Scientist: The target is an AsnC/Lrp ligand binding domain-containing transcription regulator from unclassified Candidatus Altiarchaeales: MCGINNAYVLVKTSGSAAIDVLDKIRKMEGVKEASGVYGNYDIVVRVESEDVADMVIRKIRTLKGIVDTNTLIVAF

The starting design is a 90-residue minibinder: SEEEEIRRIIDRVEEIARREPRLRGYRRDIDELRRFIKLLRLTKLEIVDEKGRRRPAYVVVPKDKSLRGEIPQILMIEDKIVLGYNADAQ

Where do they meet?

Colleague: Binder strands pair with the target's backbone around Gly36 to Tyr38 and Ile73 to Phe76, while binder helices gather around target Phe76. All structures and binding changes here are computed, and none is confirmed by measurement.

Scientist: The first trial changes binder Ala17 to Val, in helix 1, where alanine only grazes target Phe76. Would it bind less well than the start?

Colleague: No, it is predicted to bind better, and becomes the working design. Valine rests against the ring, probably filling space that alanine leaves empty.

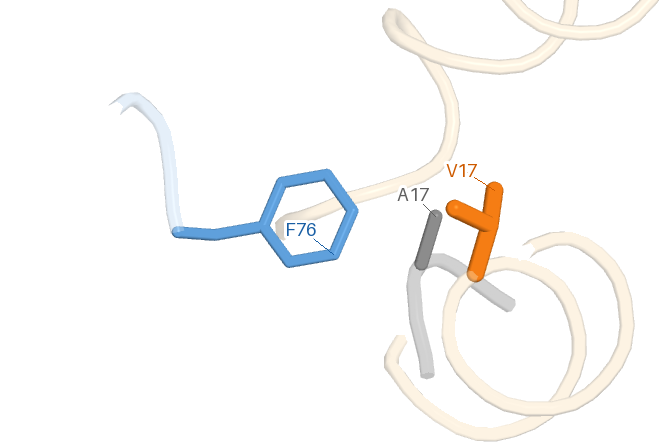
Ala17 to Val beside target Phe76, with the old side chain gray, the new one orange and the target blue. Here and below, any dashes link polar atoms that lie close in one sampled model; a bond that most other predictions lack is treated as absent in the text.

Scientist: Binder Arg55, in strand 2, has no lasting target contact. Is Arg55 to Glu a stronger or weaker binder?

Colleague: Neither, it is predicted to be about on par, so arginine stays. Glutamate finds no steady partner either, which may be why reversing the charge matters little.

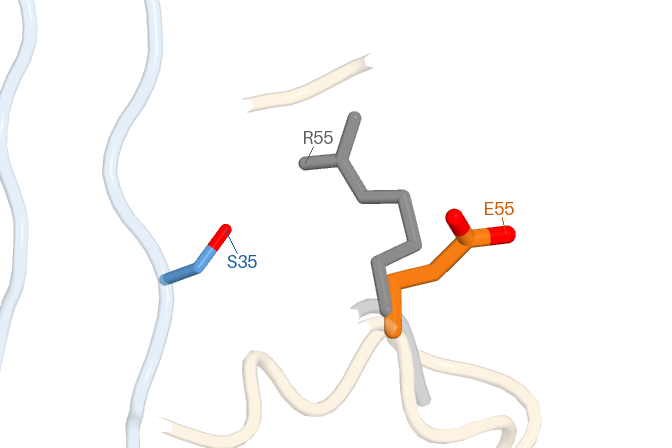
Arg55 to Glu, shown with target Ser35.

Scientist: In strand 1, binder Leu45 lies against target Gly39 and Tyr41. Should Leu45 to Val bind worse?

Colleague: Yes, worse, by prediction. Valine touches target Val37 instead, apparently too short to reach the loop that leucine covers.

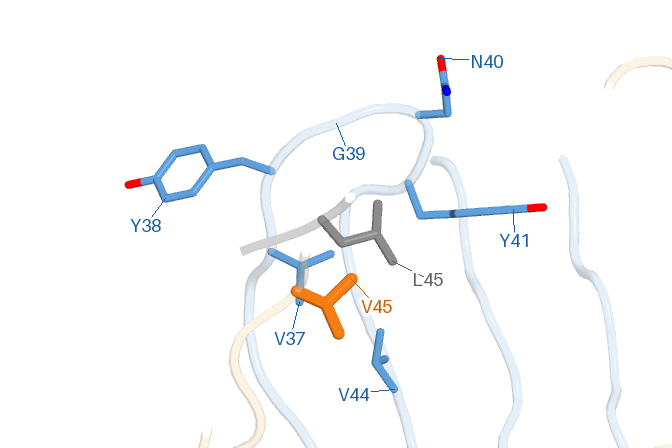
Leu45 to Val among target Val37, Gly39 and Tyr41.

Scientist: Binder Lys65, in helix 3, forms a salt bridge with target Asp68. Would Lys65 to Arg be an upgrade?

Colleague: No, the prediction is more of a wash, and lysine stays. Arginine keeps the bridge but approaches the positive target Arg61, perhaps offsetting any benefit.

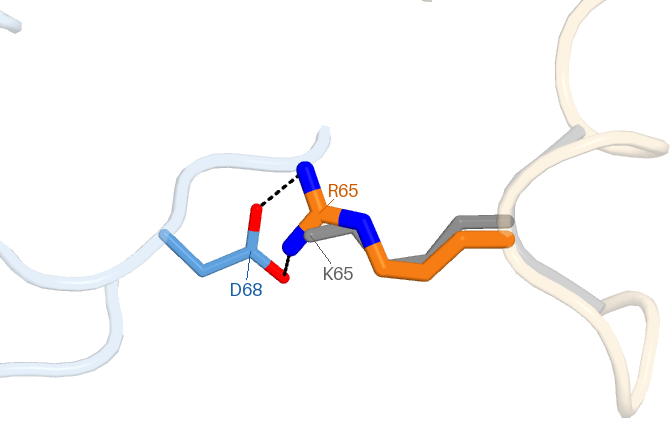
Lys65 to Arg beside target Asp68.

Scientist: Binder Val13, in helix 1, leans on target Phe76. Does Val13 to Trp hold the target more firmly?

Colleague: No, far less firmly in the model. Tryptophan still touches Phe76, but binder Val17 and Tyr26 lose that ring, and binder Leu83 loses its backbone hydrogen bond to target Ala75. The bulky indole probably crowds the pocket.

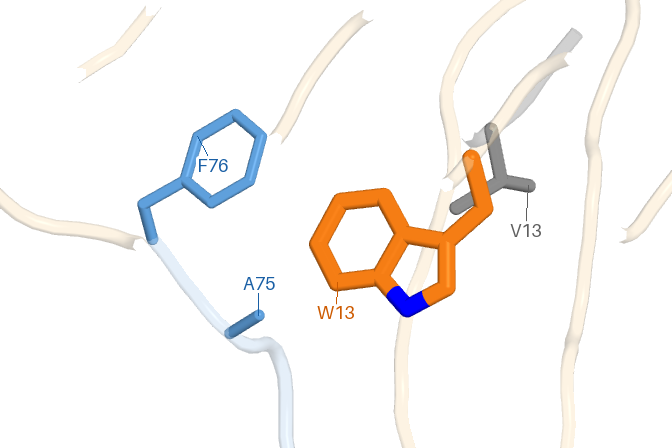
Val13 to Trp with target Ala75 and Phe76.

Scientist: Binder Val82, in strand 4, contacts target Tyr8 and Val74. Would Val82 to Pro bind less well?

Colleague: Yes, it is expected to bind far less well. Those contacts survive, but binder Val13, Tyr85 and Asp88 part from target Phe76, Ala75 and Val56, respectively. Proline restricts the backbone and lacks an amide hydrogen, so it may distort this pairing strand.

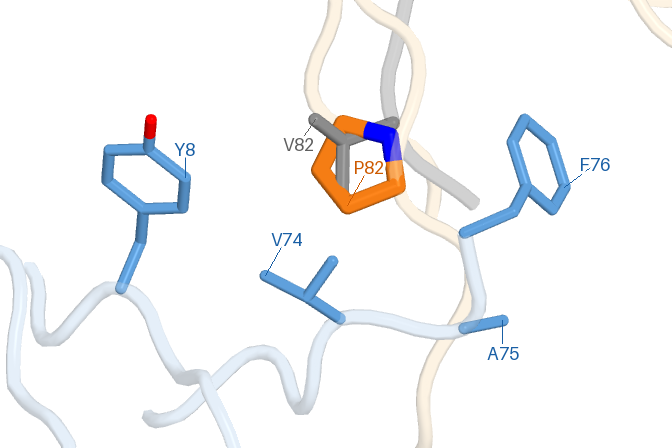
Val82 to Pro with target Tyr8, Val74, Ala75 and Phe76.

Scientist: Binder Arg68, in helix 3, makes a salt bridge to target Asp68, hydrogen bonds to the backbone of target Thr69 and rests on target Asn70. Is Arg68 to Ser stronger or weaker?

Colleague: Weaker, as computed. Serine keeps no steady target contact, presumably because it cannot span the gap.

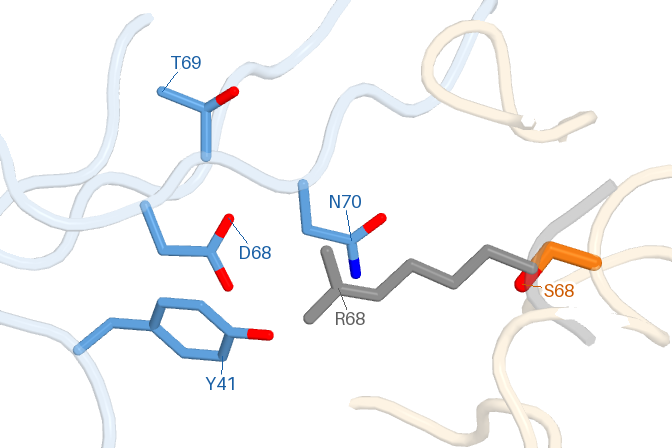
Arg68 to Ser facing target Asp68, Thr69 and Asn70.

Scientist: Should Arg68 to Asn, facing those same arginine partners, bind worse than the working design?

Colleague: Yes, the prediction is worse. Asparagine also loses those contacts. Its amide can hydrogen bond, but likely lacks the reach and charge this spot favors.

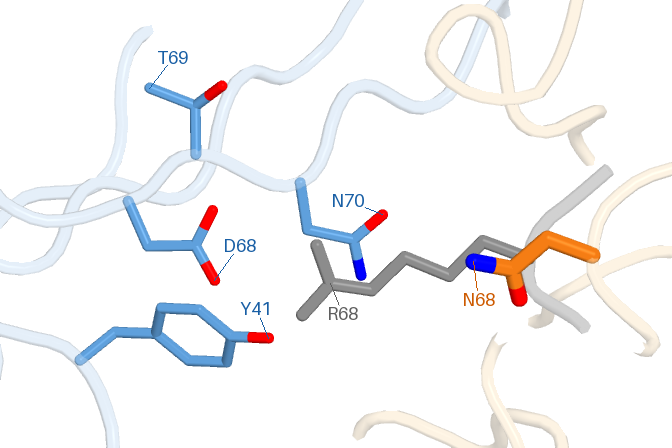
Arg68 to Asn facing target Asp68, Thr69 and Asn70.

Scientist: Suppose someone combines Glu46 to Leu with Ala87 to Val. Binder Glu46, in strand 1, touches target Tyr38 and pairs with its backbone. Binder Ala87, in a loop, touches target Thr71 and Ile73 and bonds to the Thr71 backbone. Is that an upgrade?

Colleague: Yes, a predicted upgrade, and both mutations join the working design. Each keeps its contacts, Val87 also reaches target Ala53, and binder Asn86 gains a hydrogen bond to the target Thr71 backbone. Added nonpolar packing may help, but neither mutation can be credited alone.

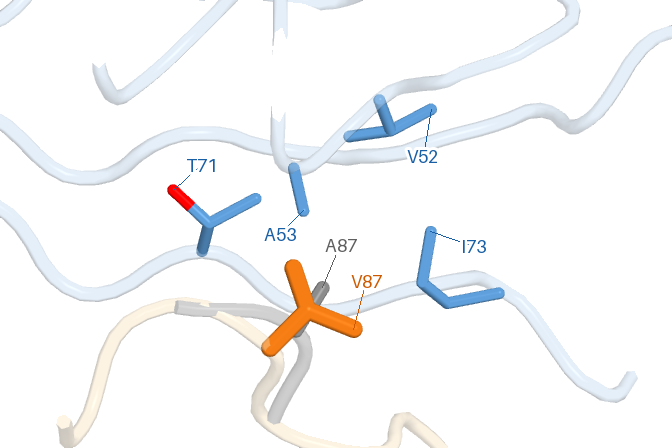
Ala87 to Val among target Val52, Ala53, Thr71 and Ile73.

Scientist: Does binder Arg68 to Val, replacing the side chain that spans target Asp68, Thr69 and Asn70, leave the target bound more firmly?

Colleague: No, less firmly, according to the model. Valine makes no lasting contact, and binder Asp88 loses hold of target Val56 and Arg61. A short hydrocarbon seems poorly suited to this polar patch.

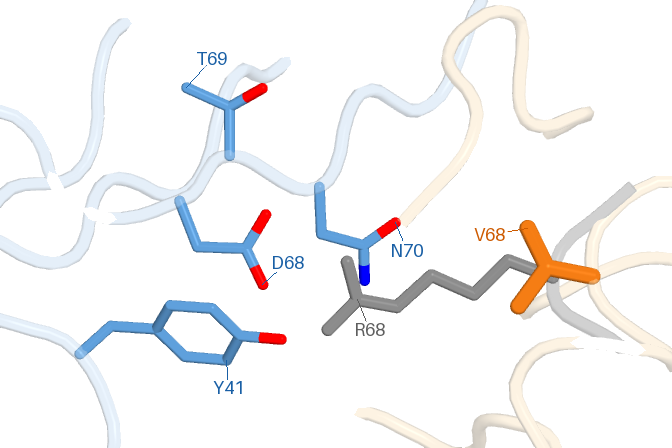
Arg68 to Val facing target Asp68, Thr69 and Asn70.

Scientist: Take Val48 to Leu together with Gln73 to Thr. Binder Val48, in strand 1, pairs with the target Gly36 backbone and touches target Tyr38. Binder Gln73, in strand 3, hydrogen bonds to target Asn70 and touches target Leu72. Would this variant bind less well?

Colleague: Yes, far less well, by prediction. Leu48 keeps valine's contacts, while Thr73 keeps Leu72 but loses the Asn70 bond. That loss or leucine's extra bulk could be responsible, and the trial cannot separate them.

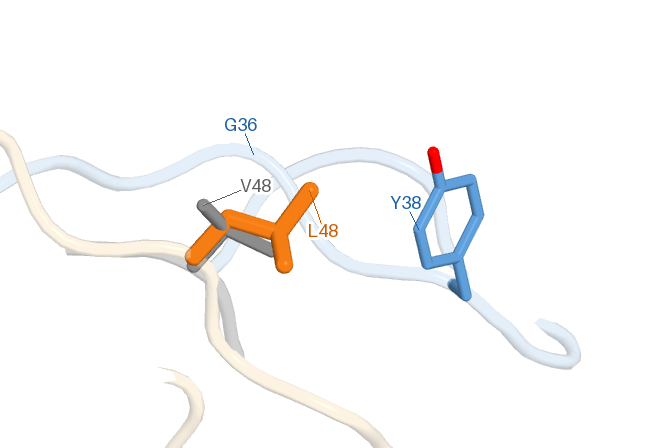
Val48 to Leu with target Gly36 and Tyr38.

Scientist: Binder Leu75, in strand 3, sits against target Tyr8. Is Leu75 to Lys stronger or weaker?

Colleague: Far weaker in the prediction. The variant has no reliably modelled placement, so its contacts are unknown. Burying a charge against a largely nonpolar sheet face is a plausible cause.

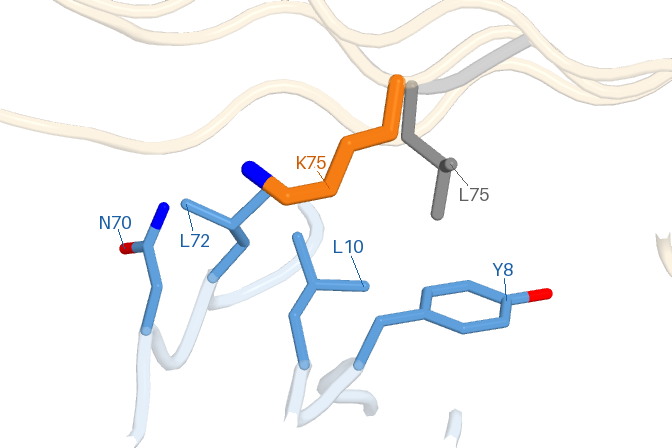
Leu75 to Lys, overlaid on the working design's pose, with target Tyr8, Leu10, Asn70 and Leu72.

Scientist: Binder Glu50, in a loop, lies along target Arg26 and forms a salt bridge with it. Should Glu50 to Trp bind worse?

Colleague: Yes, far worse, as modelled. Tryptophan only brushes Arg26, and binder Leu83 and Val87 lose backbone bonds to target Phe76 and Thr71. The rigid ring may fit badly enough to shift the binder.

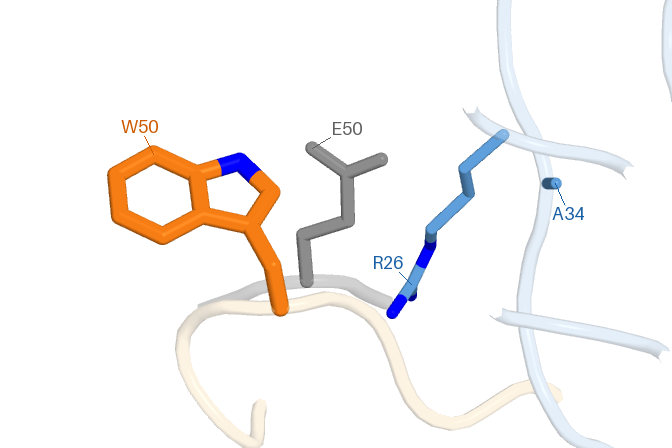
Glu50 to Trp with target Arg26 and Ala34.

Scientist: Binder Val61, in strand 2, scarcely reaches target Asn70. Would Val61 to Glu be an upgrade?

Colleague: Yes, a large predicted upgrade, and it enters the working design. Glutamate hydrogen bonds to target Tyr41 and Asn70 and nestles against Tyr41, to which binder Arg68 now also bonds. The longer polar side chain appears to complete a hydrogen bond network that valine cannot join.

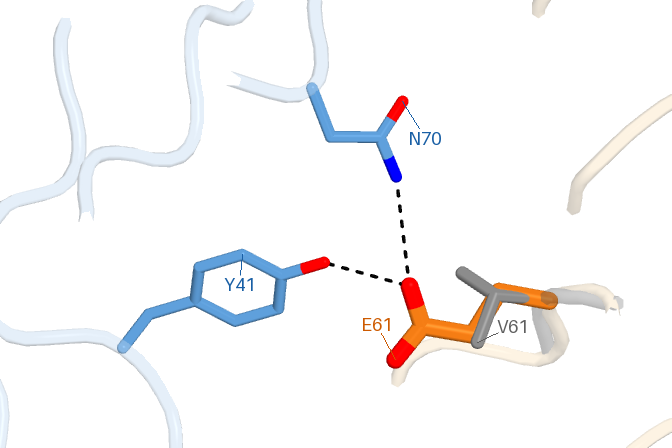
Val61 to Glu with target Tyr41 and Asn70.

Scientist: Glu50 to Lys reverses the binder charge paired with target Arg26. Is the target then held more firmly?

Colleague: No, about as firmly in the model, so glutamate stays. Lysine loses the salt bridge yet still lies along Arg26. This suggests that tryptophan's problem is shape more than lost charge.

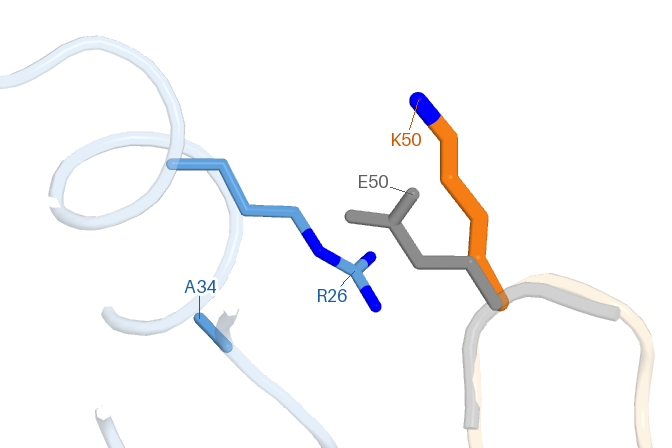
Glu50 to Lys with target Arg26 and Ala34.

Scientist: Binder Arg68 now engages target Tyr41 as well as Asp68, Thr69 and Asn70. Would Arg68 to His bind less well?

Colleague: Yes, it is predicted to bind far less well. Histidine merely skims Asn70, and binder Glu61 no longer nestles against Tyr41. Like the other replacements here, it probably lacks arginine's length and dependable positive charge.

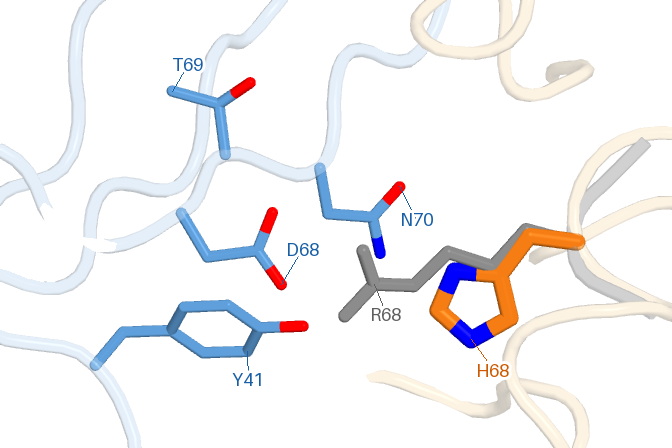
Arg68 to His facing target Tyr41, Asp68, Thr69 and Asn70.

Scientist: Which design comes out best overall?

Colleague: The one carrying Ala17 to Val, Glu46 to Leu, Val61 to Glu and Ala87 to Val. It is predicted to bind far better than the start, with a confidently modelled interface. Its sequence is: SEEEEIRRIIDRVEEIVRREPRLRGYRRDIDELRRFIKLLRLTKLLIVDEKGRRRPAYVVEPKDKSLRGEIPQILMIEDKIVLGYNVDAQ

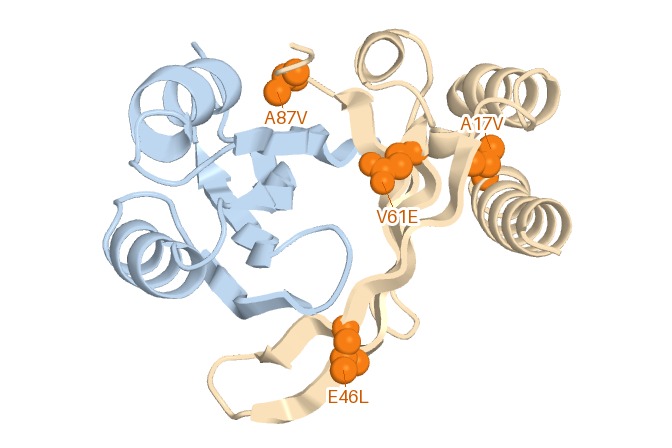
The whole final complex, with the target pale blue, the binder pale orange and side chains that differ from the start as orange spheres.

Scientist: So what does this target want from a binder?

Colleague: The predictions favor long, charged side chains at the polar patch of target Tyr41, Asp68, Thr69 and Asn70, specifically binder Glu61 and Arg68. Around target Phe76 they favor modest nonpolar residues, with valine at binder positions 13 and 17. Leucine suits binder position 45, against the target loop, and position 75, over target Tyr8. Binder Leu46 and Val87 are supported only as a pair, as is keeping Val48 and Gln73.

There is more freedom at binder position 55, at 65, where lysine or arginine serves, and at 50, where flexible glutamate or lysine does. The predictions disfavor tryptophan at binder positions 13 and 50, proline at 82, lysine at 75, and shorter side chains at 45 and 68.